Side-chain swaps in a minibinder for a bacterial acetyltransferase

The target is bacterial 2,3,4,5-tetrahydropyridine-2,6-dicarboxylate N-acetyltransferase.

Target sequence: MNLFEFEGKRPTVHPEAWVAPTATLIGDVSVEKGASIWYGAVVRADVCSIVVREGTNVQDNSVLHAAPGEHLVVGPNATIGHACVVHCAEVGEQALIGNGSTLLDGARVGAGTLVAAGSVVTPGTVIPAGVVAAGVPCKVVKPIEGTSSQQWVEHNAAGYQELARHHAASAHRIDG

Starting binder: MTEEQRIQFAIFYEQQDFIEFMLIQLERLLKKGPDSGKEIEKMLKFMRNFFELMLKDLEEAQQ

In silico complex, binder last:
Amino acid sequence: MNLFEFEGKRPTVHPEAWVAPTATLIGDVSVEKGASIWYGAVVRADVCSIVVREGTNVQDNSVLHAAPGEHLVVGPNATIGHACVVHCAEVGEQALIGNGSTLLDGARVGAGTLVAAGSVVTPGTVIPAGVVAAGVPCKVVKPIEGTSSQQWVEHNAAGYQELARHHAASAHRIDG
Amino acid sequence: MTEEQRIQFAIFYEQQDFIEFMLIQLERLLKKGPDSGKEIEKMLKFMRNFFELMLKDLEEAQQ
Repeated sequence: MNLFEFEGKRPTVHPEAWVAPTATLIGDVSVEKGASIWYGAVVRADVCSIVVREGTNVQDNSVLHAAPGEHLVVGPNATIGHACVVHCAEVGEQALIGNGSTLLDGARVGAGTLVAAGSVVTPGTVIPAGVVAAGVPCKVVKPIEGTSSQQWVEHNAAGYQELARHHAASAHRIDG
Repeated sequence: MTEEQRIQFAIFYEQQDFIEFMLIQLERLLKKGPDSGKEIEKMLKFMRNFFELMLKDLEEAQQ
């Protein structure tokens, strides 16, 4: 993993978290127990702070950053899909941010919500908890309860926690 | 096709990756040997329920 101190602040990675060899963490970053940061992801807390809570996965090539002075929190057992731009204030517990989505300044995504792939959550937008939301701009589509999406958002992080343990044991850097 | 239908089909396609992930996990459980039988049963029940809900979601979007 590529860890950088910036202006006297350095990343903190829990011993039971997993950070891929090609992931980059800069500055005031905290990665909690059971969380995973995947290949090519960049978590840059140079003008902000960023906390990745327990059990959350930040998937390949995703970028977490935030506005100056912001304290971005990605809640426990959340999923940040591949190639997301997470530049917001909050992602709730068990929220699933679908691949290629963008969350902009001051946005908040509520707990247990699915943001479908390729969505743009515009600045300051609050997506409530327990919904399916989609689009550019991202809008609430329907409640998530009783849908297949509810099962997906509730169980995806556990799958990634297991997958991260397999990568920690079996994926080895063989060339620079 | 309505906007709701397009969104539900897009979600359906995203969920295919989750299905593949579940299949990979099931394969790993099968290779672990004895004592994984309860885990396998739980996974199969979860997958059956998930497929039933997925079909229901698609049917509802068609109405």

Every structure and outcome here is a computed prediction, and none has been checked by experiment.

1. We begin with F46Y, in the binder's second helix, where the phenylalanine rests against the target's Q151 and H155. The mutant is a poorer predicted binder than the starting design, which remains the running best. Tyrosine keeps those neighbors and adds a hydrogen bond to H155, so the contacts don't explain the loss.

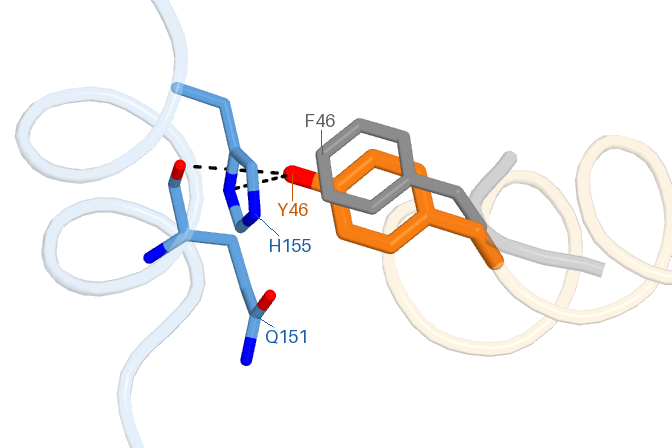
F46Y beside target Q151 and H155, with the old side chain in gray, the new one in orange and target residues in blue. Dashes in these pictures mark polar contacts in a single prediction; the text goes by what most predictions agree on, which may be fewer bonds.

2. I11P changes a first-helix isoleucine that sits against the target's L114 and A116. Predicted affinity falls steeply. Proline still meets both, and V132 too, but binder I7 leaves target A134 and V141, and binder Q8 loses its hydrogen bond to target K142. Lacking a backbone NH, proline probably distorts this end of the helix.

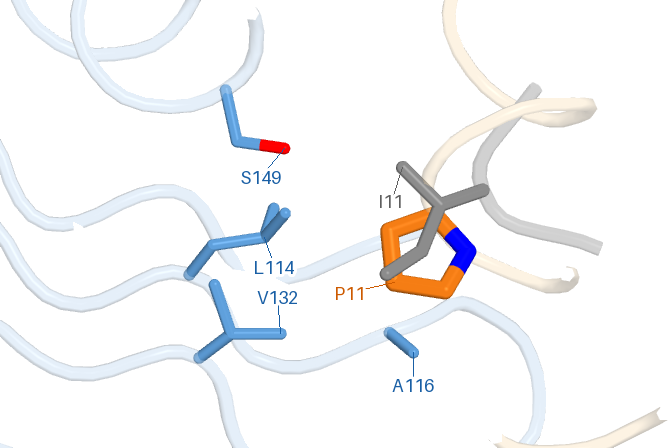
I11P with target L114, A116, V132 and S149.

3. Next comes Q8Y+Q15N+F18Q, all in the first helix. On the target, Q8 hydrogen-bonds to K142, Q15 bonds to S148 and S149 and leans on W152, and F18 lies against W152 and H155. Predicted binding is greatly reduced. The binder can no longer be placed reliably, and we cannot say which swap is responsible.

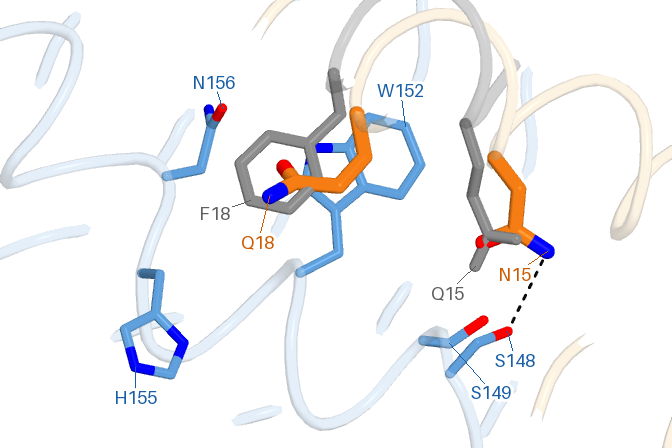
F18Q and Q15N near target S148, S149, W152, H155 and N156.

4. F21Y adds a hydroxyl to a first-helix ring that covers the target's G159 and L163. Predicted binding is essentially unchanged, so we keep phenylalanine. Tyrosine stays on G159 and hydrogen-bonds to its backbone but gives up L163, and the gain and loss may cancel.

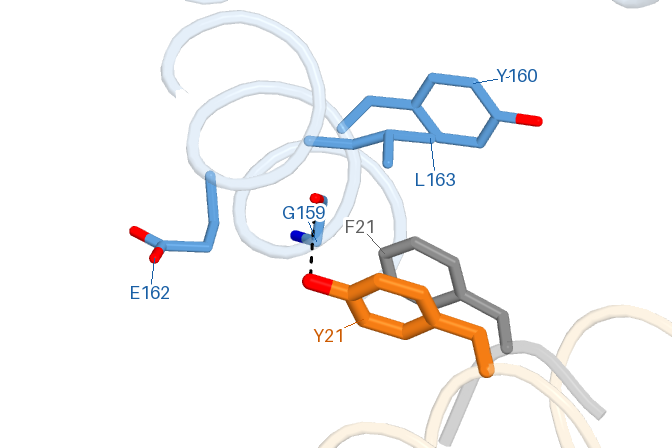
F21Y with target G159, Y160, E162 and L163.

5. Q15L+L53S+D57N alters the residues around the target's S148. Binder Q15 hydrogen-bonds to it and to S149, while on the second helix L53 and D57 touch target T147, with L53 against S148 and D57 bonded to its backbone and side chain. This is a far poorer predicted binder, with no dependable binding arrangement. Removing polar groups, bulk and charge together may dismantle the grip on that serine.

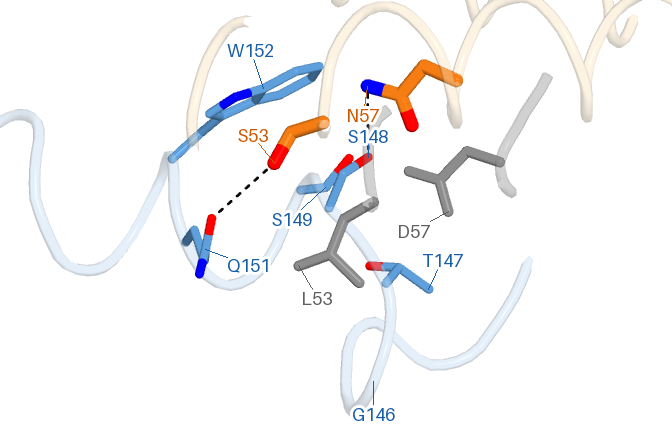
L53S and D57N beside target G146 through S149, Q151 and W152.

6. In Q25K, the outgoing first-helix glutamine only grazes the target's E162. Predicted affinity holds about level, and the swap is not kept. Lysine does form a salt bridge with E162, but such pairs often gain little when water competes for both charges.

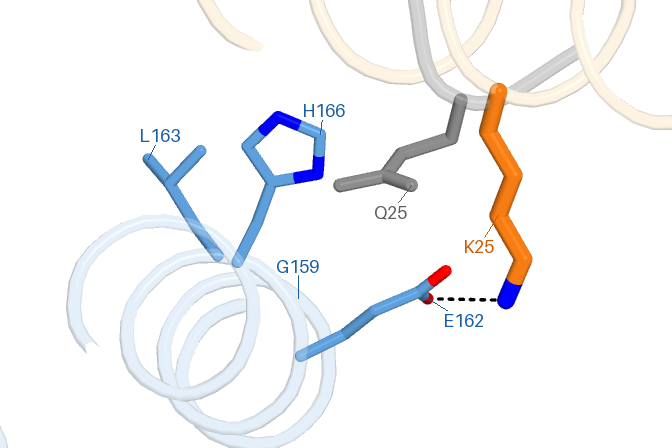
Q25K with target G159, E162, L163 and H166.

7. Q15K replaces the glutamine that bonds to the target's S148 and S149 and rests on W152. The mutant is about as good a predicted binder as the running best, which stands. Lysine keeps the hydrogen bonds and lies along all three residues, suggesting that another long donor can do this job.

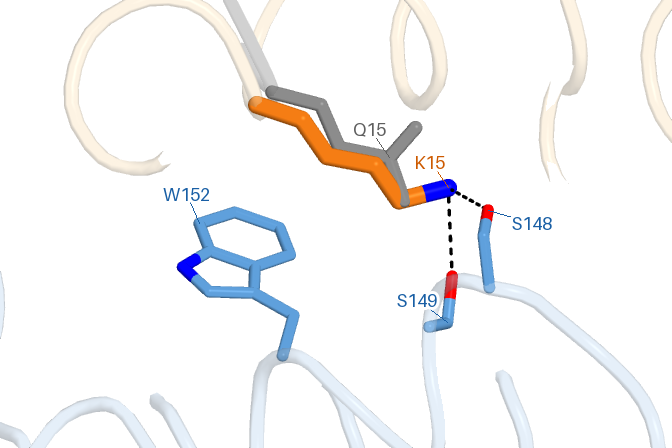
Q15K with target S148, S149 and W152.

8. Q15N shortens that same glutamine, the partner of the target's serines and W152, by one carbon. Predicted affinity falls. Asparagine still touches W152 but bonds to neither serine. Taken with the lysine result, this suggests that reach matters more than the amide itself.

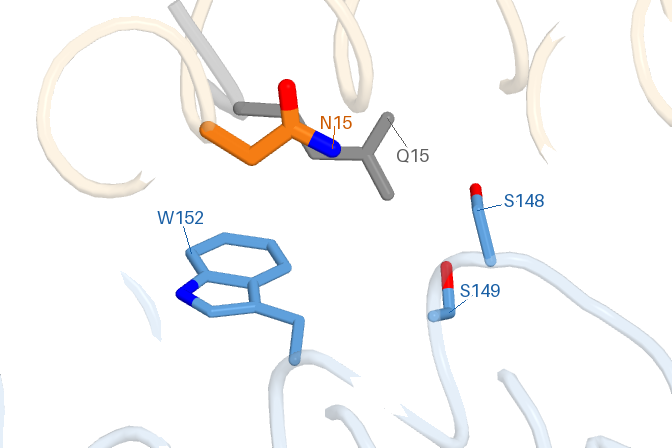
Q15N with target S148, S149 and W152.

9. Now consider F18L+F21W+L53K. On the target, F18 contacts W152 and H155, F21 covers G159 and L163, and L53 meets T147 and S148. Predicted binding is sharply reduced, and the modelled placement is too uncertain to read contacts from. A lost ring, an enlarged ring or a charge in a packing position could each contribute.

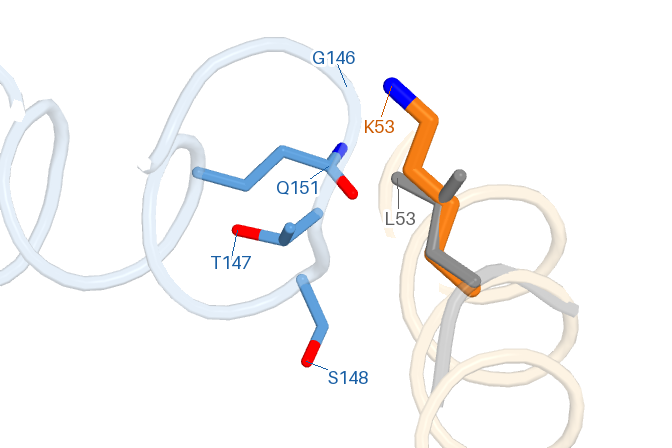
L53K beside target G146, T147, S148 and Q151.

10. E14D+Q15N+L53N starts from a first-helix glutamate that hydrogen-bonds to the backbone of target A117 and touches W152, along with Q15 and L53, which flank target S148. Predicted affinity falls a long way. D14 retains the glutamate's contacts and N53 gains a bond to target Q151, but N15 only brushes S148 and W152. Binder I7 and I11 also slip off target A134 and L114, respectively. Q15N hurts alone and probably explains part of this, with the other swaps' shares unknown.

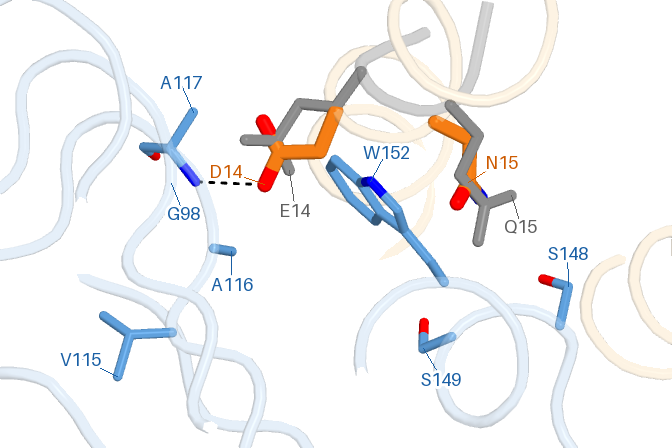
E14D and Q15N among target G98, V115 through A117, S148, S149 and W152.

11. With I11R+R28K+N49S, we change the isoleucine on target L114 and A116, a first-helix arginine that lies against and bonds to target H166, and a second-helix asparagine that skims target Q151. The mutant is a much poorer predicted binder, and its position on the target is unresolved. Putting arginine on a hydrophobic patch is a plausible cause, though it is not tested alone.

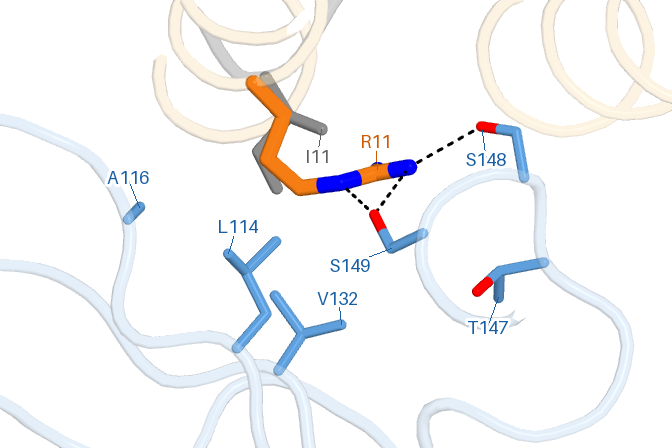
I11R with target L114, A116, V132 and T147 through S149.

12. D17E lengthens a first-helix aspartate that has no lasting contact with the target. Predicted binding is improved, and this mutant becomes the running best. Glutamate lies against the target's Y160 and hydrogen-bonds to it. The charge is the same, so the extra carbon probably helps by bringing the carboxylate within reach.

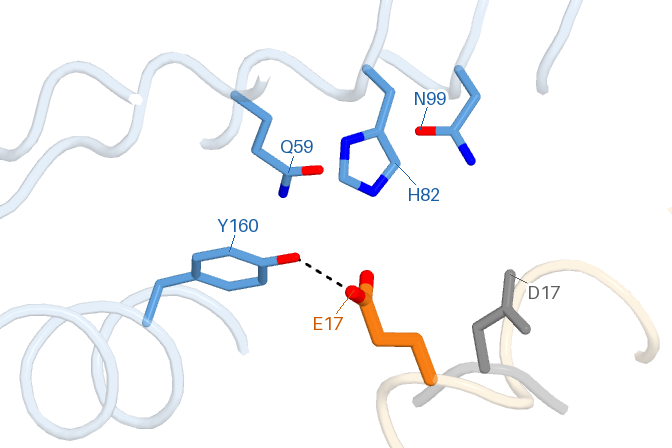
D17E with target Q59, H82, N99 and Y160.

13. We return to Q25K, now with E17 in place and the glutamine making no consistent target contact. Predicted binding is effectively unchanged, and the swap is set aside. Lysine finds no regular partner either, which suggests that its earlier salt bridge is easily lost.

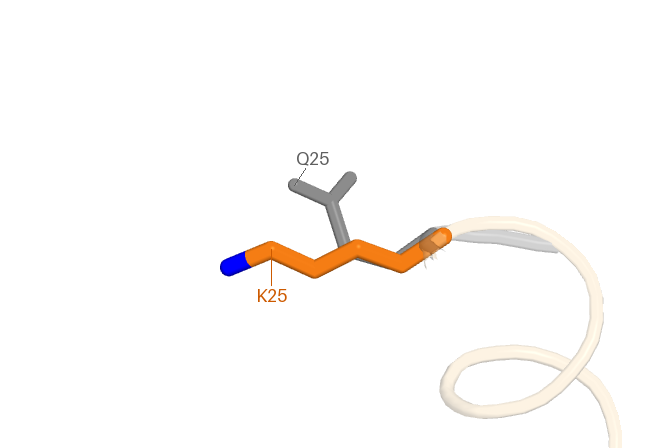
Q25K, with no target residue near enough to be drawn.

14. A10I+F21I+Q25K lies wholly in the first helix. A10 and Q25 have no persistent target partners, while F21 now touches target G159, Y160 and L163. Predicted affinity rises, and all three swaps join E17 in the running best. I10 lightly meets target A117, I21 keeps G159 and Y160 but releases L163, and K25 forms a salt bridge with target E162. Since Q25K alone makes little difference, a better fit from one or both isoleucines is plausible, but no swap can be credited individually.

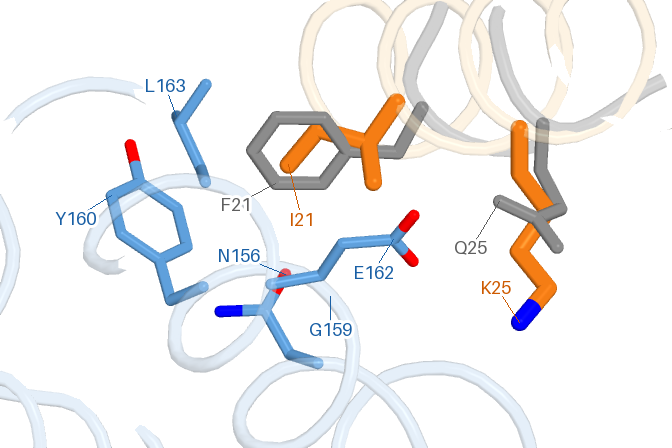
F21I and Q25K with target N156, G159, Y160, E162 and L163.

15. In K25R+R48K+L53N, the outgoing K25 pairs with target E162, second-helix R48 stays clear of the target, and L53 rests on target T147, S148 and Q151. Predicted affinity hardly moves, so the running best stands. R25 loses the salt bridge, K48 remains unengaged, and binder R28 no longer lies against target H166. N53 keeps T147 and S148, and it joins binder N49 and the F46 backbone in bonding to Q151. These gains may offset the losses.

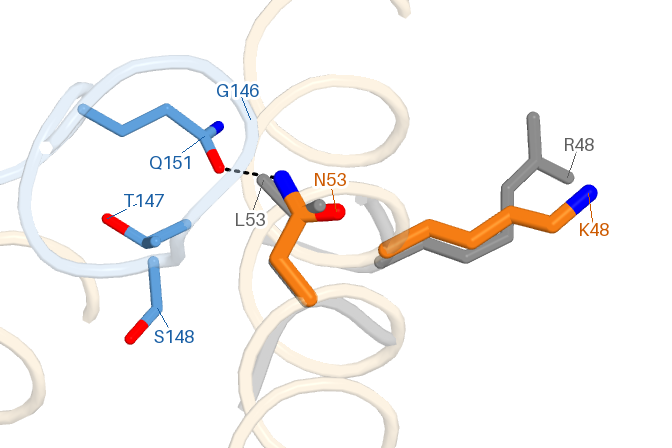
L53N and R48K, with target G146, T147, S148 and Q151.

16. I24L changes a first-helix isoleucine with no regular target neighbor. Predicted binding is about the same, and we retain isoleucine. Leucine makes only glancing contact with the target's L163, probably too little to matter.

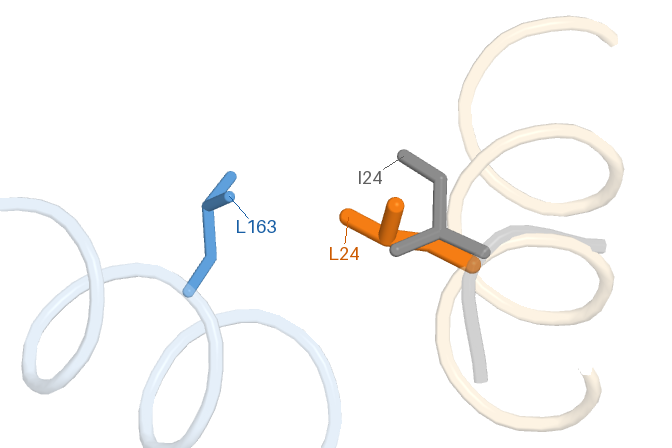
I24L beside target L163.

17. For F12I+Q15F+L53F, the old residues all border the target's S148. First-helix F12 brushes it, Q15 bonds to it and leans on target W152, and L53 spans target T147, S148 and Q151. Predicted binding is heavily reduced. I12 loses contact, F15 covers S148, S149 and W152 without a hydrogen bond, and F53 extends to target G146, while binder F46 leaves Q151. The missing bond echoes Q15N, though crowding by the new rings could also contribute.

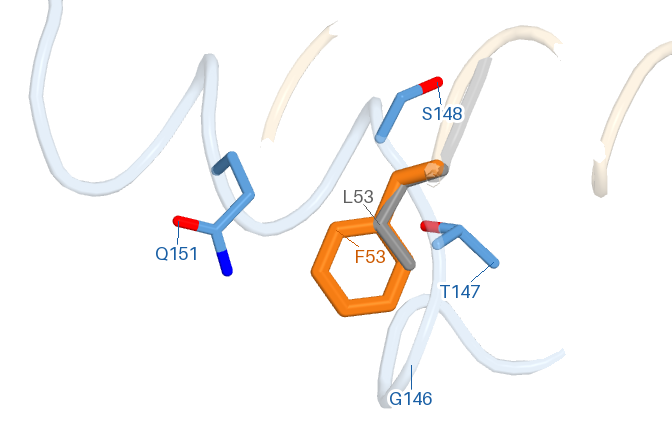
L53F with target G146, T147, S148 and Q151.

The best design overall is mutant 14, which carries A10I+D17E+F21I+Q25K and is a better predicted binder than the start, with a confidently modelled interface.

Final binder: MTEEQRIQFIIFYEQQEFIEIMLIKLERLLKKGPDSGKEIEKMLKFMRNFFELMLKDLEEAQQ

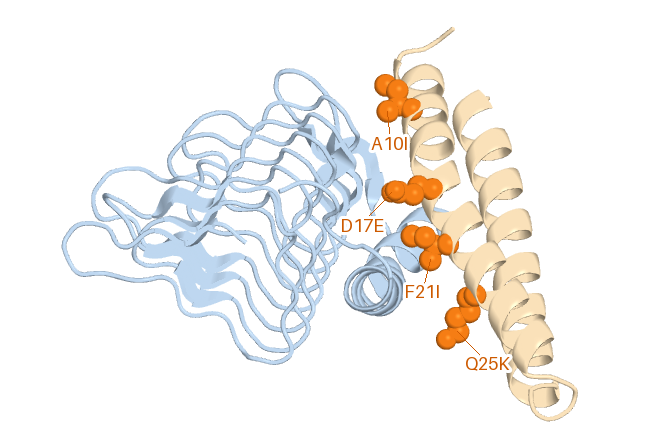
The final complex, with the target in pale blue, the binder in pale orange and side chains that differ from the start as orange spheres.

So what do the predictions favor against this target? On its strands, they favor an intact first helix, with binder I7 against A134 and V141, I11 against L114, and Q8 bonded to K142. Binder E14 bonds to the backbone of target N99 and A117. Around target S148, they favor a long hydrogen-bond donor at binder position 15, either glutamine or lysine, with D57 bonding from the second helix and L53 and F50 alongside. Binder F18 and F46 supply aromatic faces to the target's helical stretch from Q151 to N156, although several of these retained residues are never varied alone.

The clearest single gain is glutamate at binder position 17, which in the final model bonds to target H82 and Y160. Next to it, binder I21 covers target G159 and Y160, while K25 and R28 meet target E162 and H166, the salt bridge apparently adding little by itself. The predictions argue against proline at binder position 11, tyrosine at 46 and asparagine at 15, and less directly against arginine at 11 or hydrophobic residues at 15. They favor side chains long enough to reach their partners while leaving the existing contacts undisturbed.